# A nanobody against an archaeal ArnR1-like winged helix-turn-helix domain-containing protein

Target sequence: MSEPSFSVDASVLIGEGGVKLLIALRMGATTIEEVARLSGLNERVARAKFNTLQELGLVKEKEGRITLSSKGKTILEEVILECLRT

Starting nanobody: QVQLVESGGGLVQTGGSLRLSCAASGRGFSVYDMGWFRQAPGKEREFVSSINDDGGRTFYANSVKGRFTISRDNAKNTVYLQMNSLKAEDTAVYYCAAHLFDNVDPRDLSIYQYWGQGTQVTVSS

In silico complex, binder last:
Amino acid sequence: MSEPSFSVDASVLIGEGGVKLLIALRMGATTIEEVARLSGLNERVARAKFNTLQELGLVKEKEGRITLSSKGKTILEEVILECLRT
Amino acid sequence: QVQLVESGGGLVQTGGSLRLSCAASGRGFSVYDMGWFRQAPGKEREFVSSINDDGGRTFYANSVKGRFTISRDNAKNTVYLQMNSLKAEDTAVYYCAAHLFDNVDPRDLSIYQYWGQGTQVTVSS
Repeated sequence: MSEPSFSVDASVLIGEGGVKLLIALRMGATTIEEVARLSGLNERVARAKFNTLQELGLVKEKEGRITLSSKGKTILEEVILECLRT
Repeated sequence: QVQLVESGGGLVQTGGSLRLSCAASGRGFSVYDMGWFRQAPGKEREFVSSINDDGGRTFYANSVKGRFTISRDNAKNTVYLQMNSLKAEDTAVYYCAAHLFDNVDPRDLSIYQYWGQGTQVTVSS
């Protein structure tokens, strides 16, 4: 019997605040102000978390708008699935 | 979730060749960067090679440069490690791993989100 594959929990790698930010973008936020409001973060914290996620390739900013990248959408799906398992 | 299954390991003499395969199941294989790691008995798991999502960037540990070649076929959801000129010190369990982060060191085990179960490679002198 083969052992199941192991995976690192993506929510641990990006943090709770990062997950809240990704969810806010999925809900339709396009600015740091909207992300902060939806996620319960102040704007300075939201910008700092956005910058970290941007370095990881999960979010992007174009023409003054912030959005999920394709990788960000993928990670969010895996995080959501992990939450549903609990 | 992505599941990874390695194959192609075995027993081979020094100087020989083997080709390892890592088959992925699940969605989104083409967005993942892939790596090969190995672990010899009594030693820590070490980086062997990595390839980014479209195959345009590859990295190799110094100990395998010129002997090993990583490649991928996104249509078949498979990554390969061609191992030539094998040496006794290449004996190890070889693991396939996947991550999707940008701007990370591919040699760092902690960035990889998925790991296979491993395939044994034994090089006899």

The target site combined hydrophobic residues (Leu13, Leu56, Leu58, Ile75), polar helical positions (Ser70, Lys71, Thr74, Glu77, Glu78) and a loop including Phe6 to Val8. The starting binder engaged it mainly through Leu100 to Asn103 and Tyr114, all in the CDR3 loop. Numbering is sequential along each chain.

All structures and effects on binding were computational judgments, not measurements.

## Step 1: R27L, L100M, N103V and Y112F

Predicted affinity was severely compromised. Binder Leu100 had rested against target Lys71, Thr74 and Ile75, and binder Asn103 had hydrogen-bonded to the backbone of target Glu55, which a valine side chain cannot do. The variant could not be placed reliably, leaving the cause unresolved.

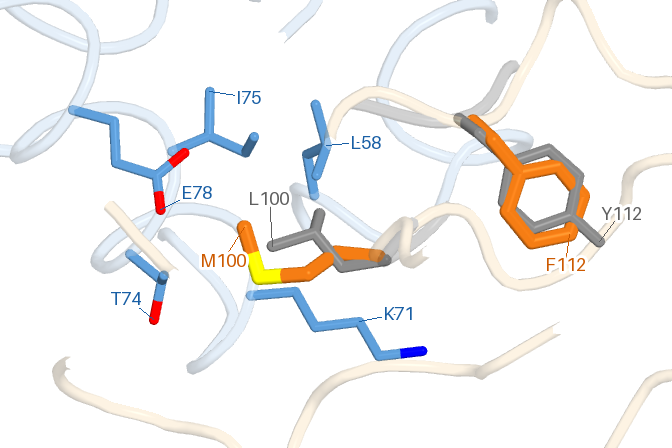
L100M and Y112F overlaid on the earlier pose, with old side chains gray, new ones orange, and target residues including Lys71 and Ile75 blue. Throughout, dashed lines are the polar contacts of just the one model drawn; the text goes by what most predictions agree on, which may be fewer bonds.

## Step 2: D102N

This mutation loosened the binder's predicted grip. The backbone hydrogen bond to target Leu56 survived, but a salt bridge to target Lys71 became a hydrogen bond. In this setting, losing the charge probably outweighed new packing between binder Phe101 and target Ile14.

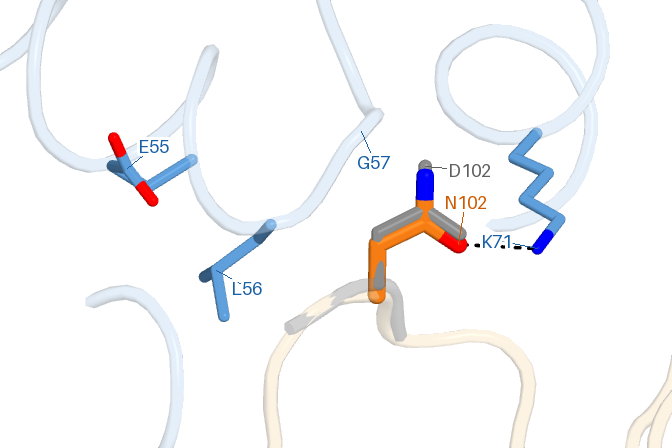
D102N beside target Leu56, Gly57 and Lys71.

## Step 3: V31D

The modelled interaction lost strength against the best design so far. In CDR1, valine had grazed target Lys71 and Thr74; aspartate packed against the lysine without forming a salt bridge. A carboxylate partly shielded from water may be costly unless it finds polar partners.

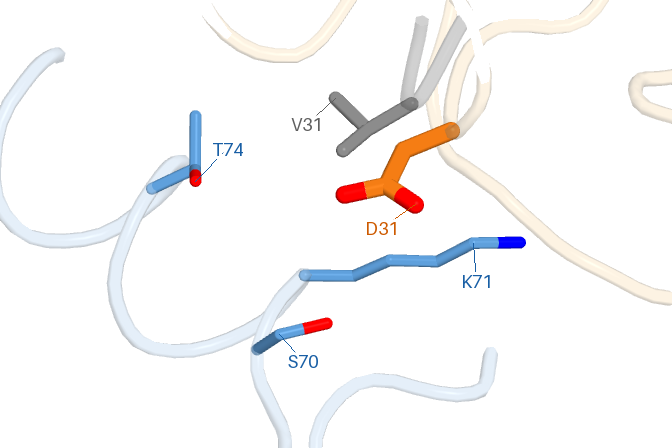
V31D beside target Ser70, Lys71 and Thr74.

## Step 4: Y32L, D53Q, D102Y and Y114S

Computed affinity fell sharply. Among the side chains replaced were binder Asp102 and Tyr114, polar partners of target Lys71 and Glu78 respectively. No dependable structure emerged to show which change mattered.

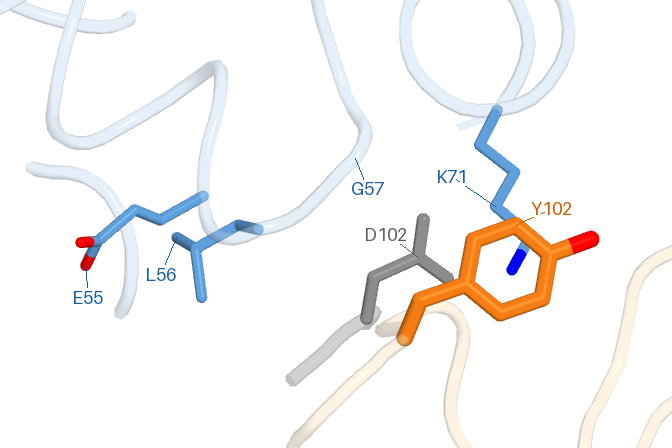
D102Y overlaid on the earlier pose near target Leu56 and Lys71.

## Step 5: Y32S, L100E, F101M and N103Y

These mutations greatly loosened the expected grip. Binder Leu100 and Phe101 had covered hydrophobic surface, the latter meeting target Leu13, Leu56 and Leu58. Glutamate plausibly suited that neighbourhood poorly, although its effect was not isolated and the new arrangement was uncertain.

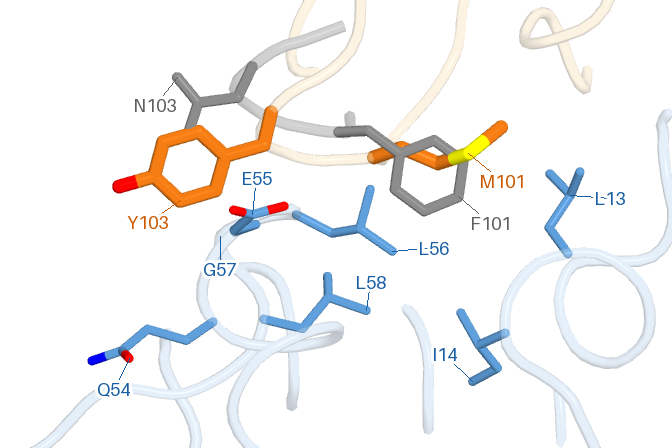
N103Y and F101M overlaid on the earlier pose near target Leu13, Glu55 and Leu56.

## Step 6: R27G, F101T, I111Y and Q113R

The variant's predicted interaction was weaker than that of the best design so far. Of the binder residues replaced, only Phe101 had made substantial contact. Small, polar threonine may have covered the target leucines less well, but the model settled on no clear placement.

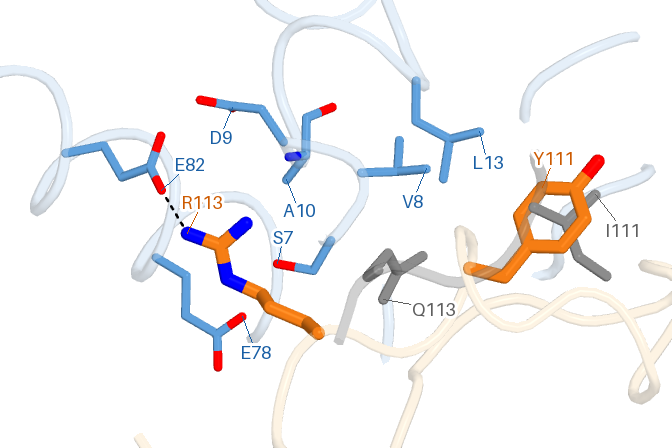
Q113R and I111Y near target Val8, Leu13 and Glu78.

## Step 7: R27I, D102Y, N103K and Y114I

Predicted affinity dropped steeply. The three CDR3 mutations replaced side chains that had bonded to target Lys71, Glu55 and Glu78. Their combined loss was a plausible cause, though the resulting geometry was unreliable.

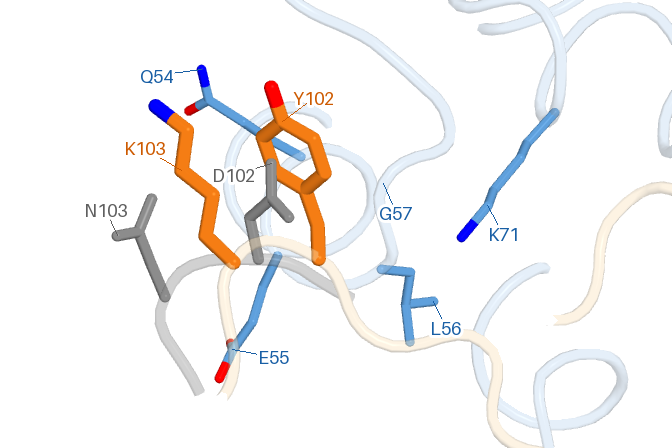
D102Y and N103K near target Glu55, Leu56 and Lys71.

## Step 8: L100F and F101E

With this pair, the modelled grip became far looser. A larger ring replaced the leucine beside target Ile75, and a charge replaced the ring among the target leucines. Crowding or charge burial could have been responsible; no trustworthy complex distinguished them.

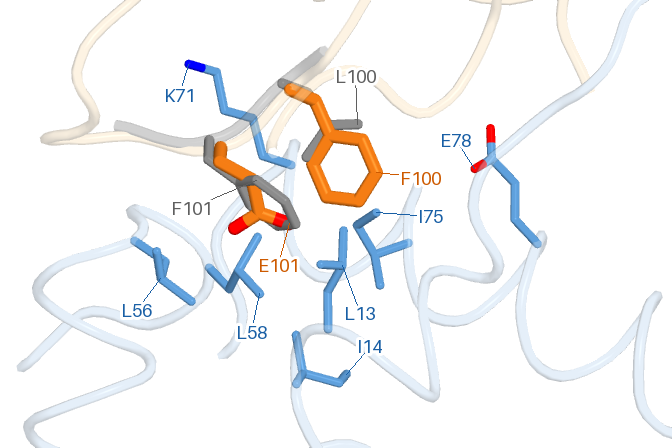
L100F and F101E overlaid on the earlier pose near target Leu56, Leu58 and Ile75.

## Step 9: Y32F, L100F, V104K and S110G

The computed interaction lost much of its strength. Binder Leu100 was the only firmly engaged residue changed, which cast suspicion on phenylalanine there. However, lysine also replaced a valine that had brushed target Leu56, and the new contacts remained undefined.

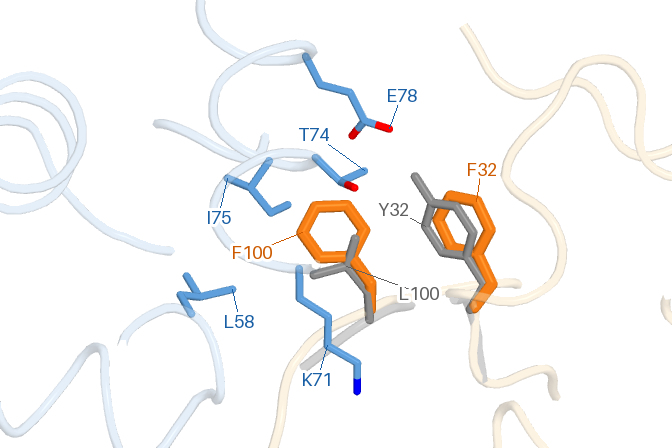
L100F and Y32F overlaid on the earlier pose near target Thr74, Ile75 and Glu78.

## Step 10: L100F and D102T

Expected affinity was heavily compromised. Threonine could not supply the charge that had paired with target Lys71, and no credible binding mode appeared. L100F again accompanied a large loss, but had not been tested alone.

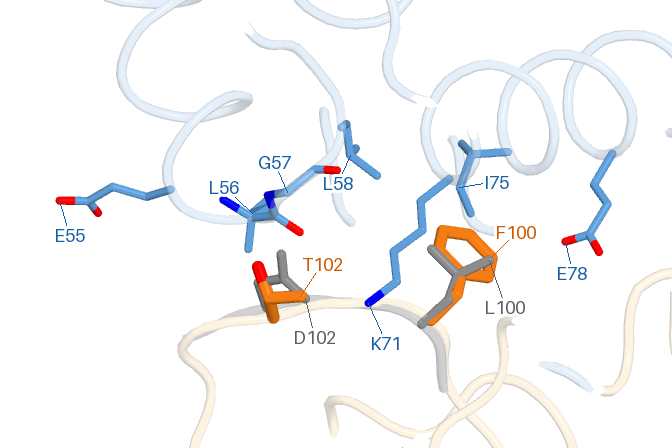
L100F and D102T overlaid on the earlier pose near target Leu56, Lys71 and Ile75.

## Step 11: G28H and Y114G

These mutations greatly tightened the predicted grip, and both were carried forward. Binder His28 lightly touched target Thr74, Glu77 and Glu78, where glycine had made no steady contact, while Gly114 gave up tyrosine's hydrogen bond to target Glu78.

Elsewhere, binder Asp33 gained a salt bridge to target Lys71, and binder Tyr32 and Gln113 packed against target Thr74 and Val79 respectively. Binder Leu100 lost its backbone hydrogen bond to that lysine. The interface apparently resettled to engage CDR1, an effect attributable only to the pair.

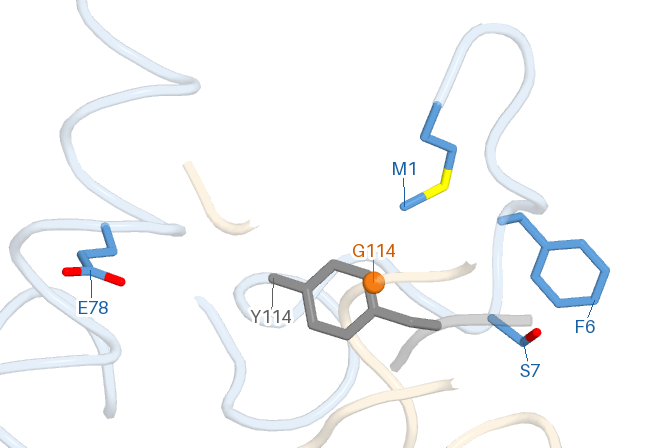
Y114G near target Phe6, Ser7 and Glu78.

## Step 12: V31D, D102N, S110G and Q113T

The modelled interaction gained strength over the best design so far, and all four mutations were kept. Where valine had only packed against target Lys71, binder Asp31 also hydrogen-bonded to target Ser70 and Thr74. Binder Asn102 again exchanged a salt bridge for a hydrogen bond, Gly110 remained peripheral, and Thr113 retained contact with target Val79.

V31D and D102N had each been unfavorable alone. The resettled interface may have given the new aspartate the partners it previously lacked, while binder Asp33 offered target Lys71 another countercharge.

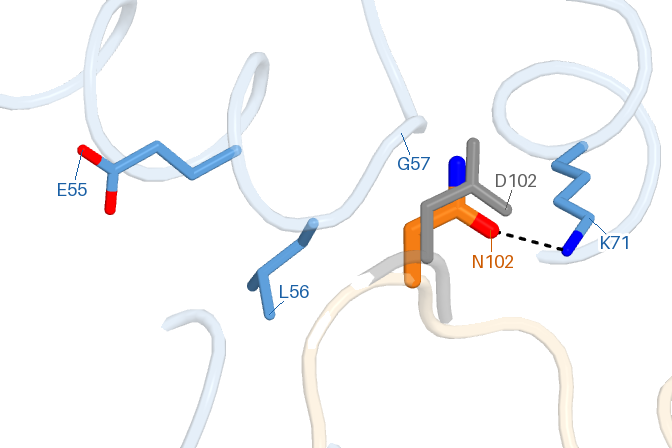
D102N with target Glu55, Leu56, Gly57 and Lys71.

## Step 13: Y32H and Y112H

Predicted affinity was greatly reduced. Binder Tyr32 had lain against target Thr74 and hydrogen-bonded to target Glu78, whereas binder Tyr112 had only skimmed target Phe6. The shorter histidine may have failed to reach the glutamate, but the variant's position was too uncertain to tell.

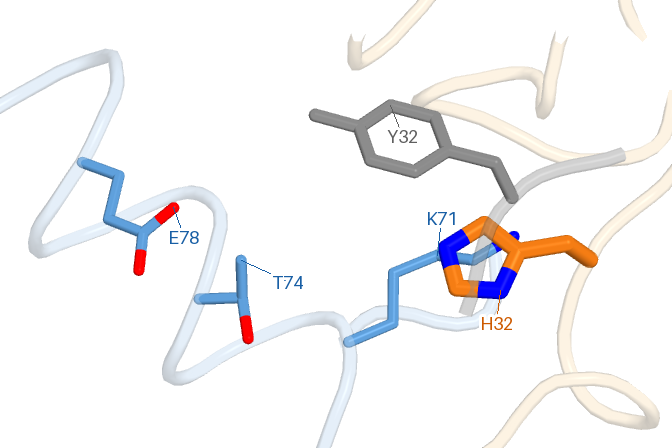
Y32H near target Lys71, Thr74 and Glu78.

## Step 14: H28R, F101Y, I111S and Y112F

The altered binder's computed grip was much looser. Binder His28 had hydrogen-bonded to target Thr74, and binder Phe101 and Ile111 had shared hydrophobic surface around target Leu13. Introducing hydroxyl groups there may have been costly, though no firm structure supported that inference.

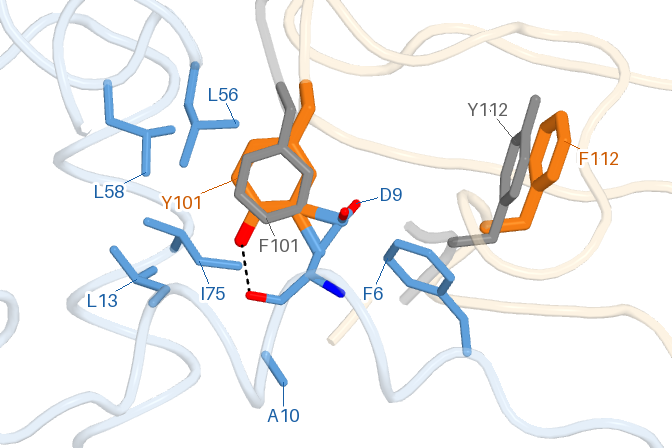
F101Y and Y112F near target Phe6, Leu13 and Leu56.

## Step 15: N102I

The predicted interaction roughly kept the strength of the best design so far, and the mutation was not adopted. Isoleucine preserved the backbone hydrogen bond to target Leu56 and packed against target Lys71 instead of hydrogen-bonding to it. A polar side chain seemed dispensable here by this stage.

Other contacts may have compensated: binder Asp31 gained a backbone hydrogen bond to that lysine, binder Arg45 met target Phe6, and binder Thr113 left target Val79 for Ser7.

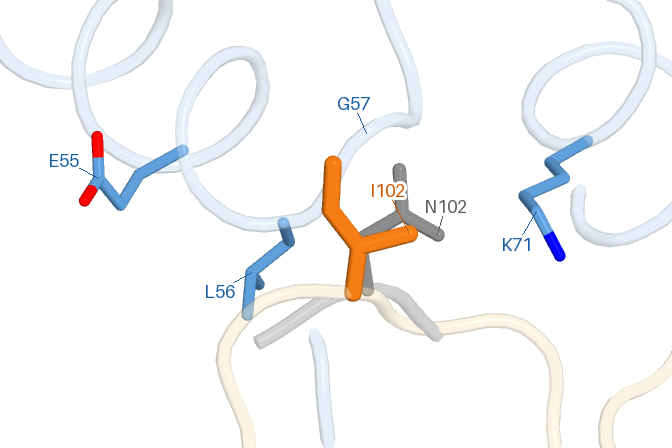
N102I beside target Leu56, Gly57 and Lys71.

## Step 16: D53S, L100I, F101I and G110P

Modelled affinity was strongly impaired. In CDR2, D53S removed a salt bridge to target Lys71. Both isoleucines retained hydrophobic packing, although binder Ile101 no longer reached target Ala10, Ile14 or Ile75. Lost charge, branching near the backbone or proline's rigidity could each have contributed.

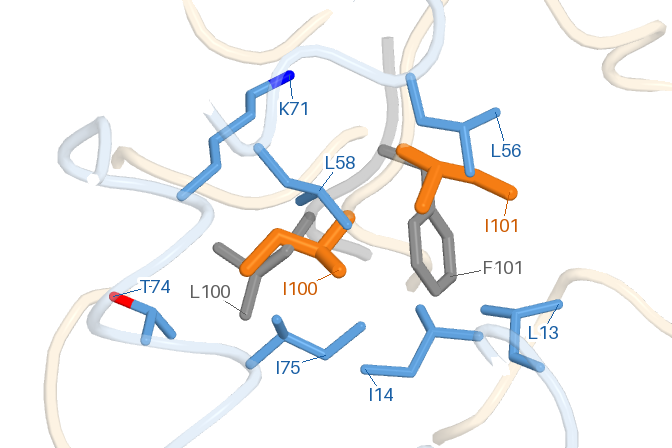
F101I and L100I near target Leu56, Leu58 and Ile75.

## Step 17: F101L

This mutation tightened the predicted grip and was retained. Leucine kept contact with target Leu56 and Leu58 but relinquished Ala10, Leu13, Ile14 and Ile75, so local packing did not explain the gain.

Binder Arg45 and Thr113 shifted contacts as in step 15, and binder Tyr112 additionally formed a backbone hydrogen bond with target Val8. Leucine's shape may have let CDR3 settle more closely against that target loop.

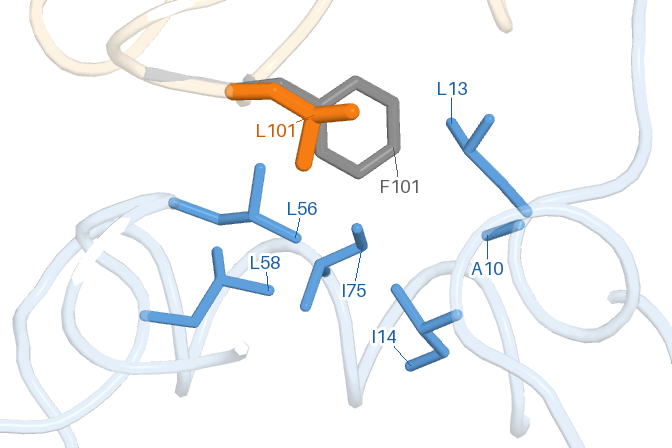
F101L among target Leu13, Leu56, Leu58 and Ile75.

## The resulting design

The best design overall carried G28H, V31D, F101L, D102N, S110G, Q113T and Y114G. It was predicted to bind far better than the start, with a confidently modelled interface.

Final sequence: QVQLVESGGGLVQTGGSLRLSCAASGRHFSDYDMGWFRQAPGKEREFVSSINDDGGRTFYANSVKGRFTISRDNAKNTVYLQMNSLKAEDTAVYYCAAHLLNNVDPRDLGIYTGWGQGTQVTVSS

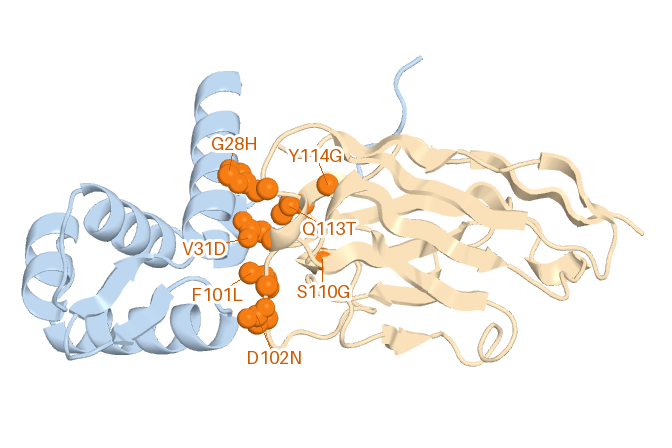
The final complex, with the target pale blue, the binder pale orange and side chains differing from the start as orange spheres.

## What the target wanted from a binder

The predictions favored leucines at binder positions 100 and 101, the first against target Thr74 and Ile75, the second against target Leu56 and Leu58. Around them, binder Asp33 and Asp53 paired with target Lys71, while binder His28, Asp31 and Tyr32 supplied hydrogen bonds along the same helix.

Backbone hydrogen bonds joined binder positions 102, 112 and 113 to target Leu56, Val8 and Ser7 respectively, and position 102 accepted asparagine or isoleucine once CDR1 was engaged. Binder Asn103 and Trp115 bonded to the target backbone at Glu55 and Phe6. Glycine was favored at binder position 114 together with His28.

The predictions disfavored combinations that replaced binder Leu100 or Tyr32, made position 101 polar or charged, or removed Asp53, although none of these changes was isolated. They favored an acid at binder position 31 only in a design where it found hydrogen-bonding partners.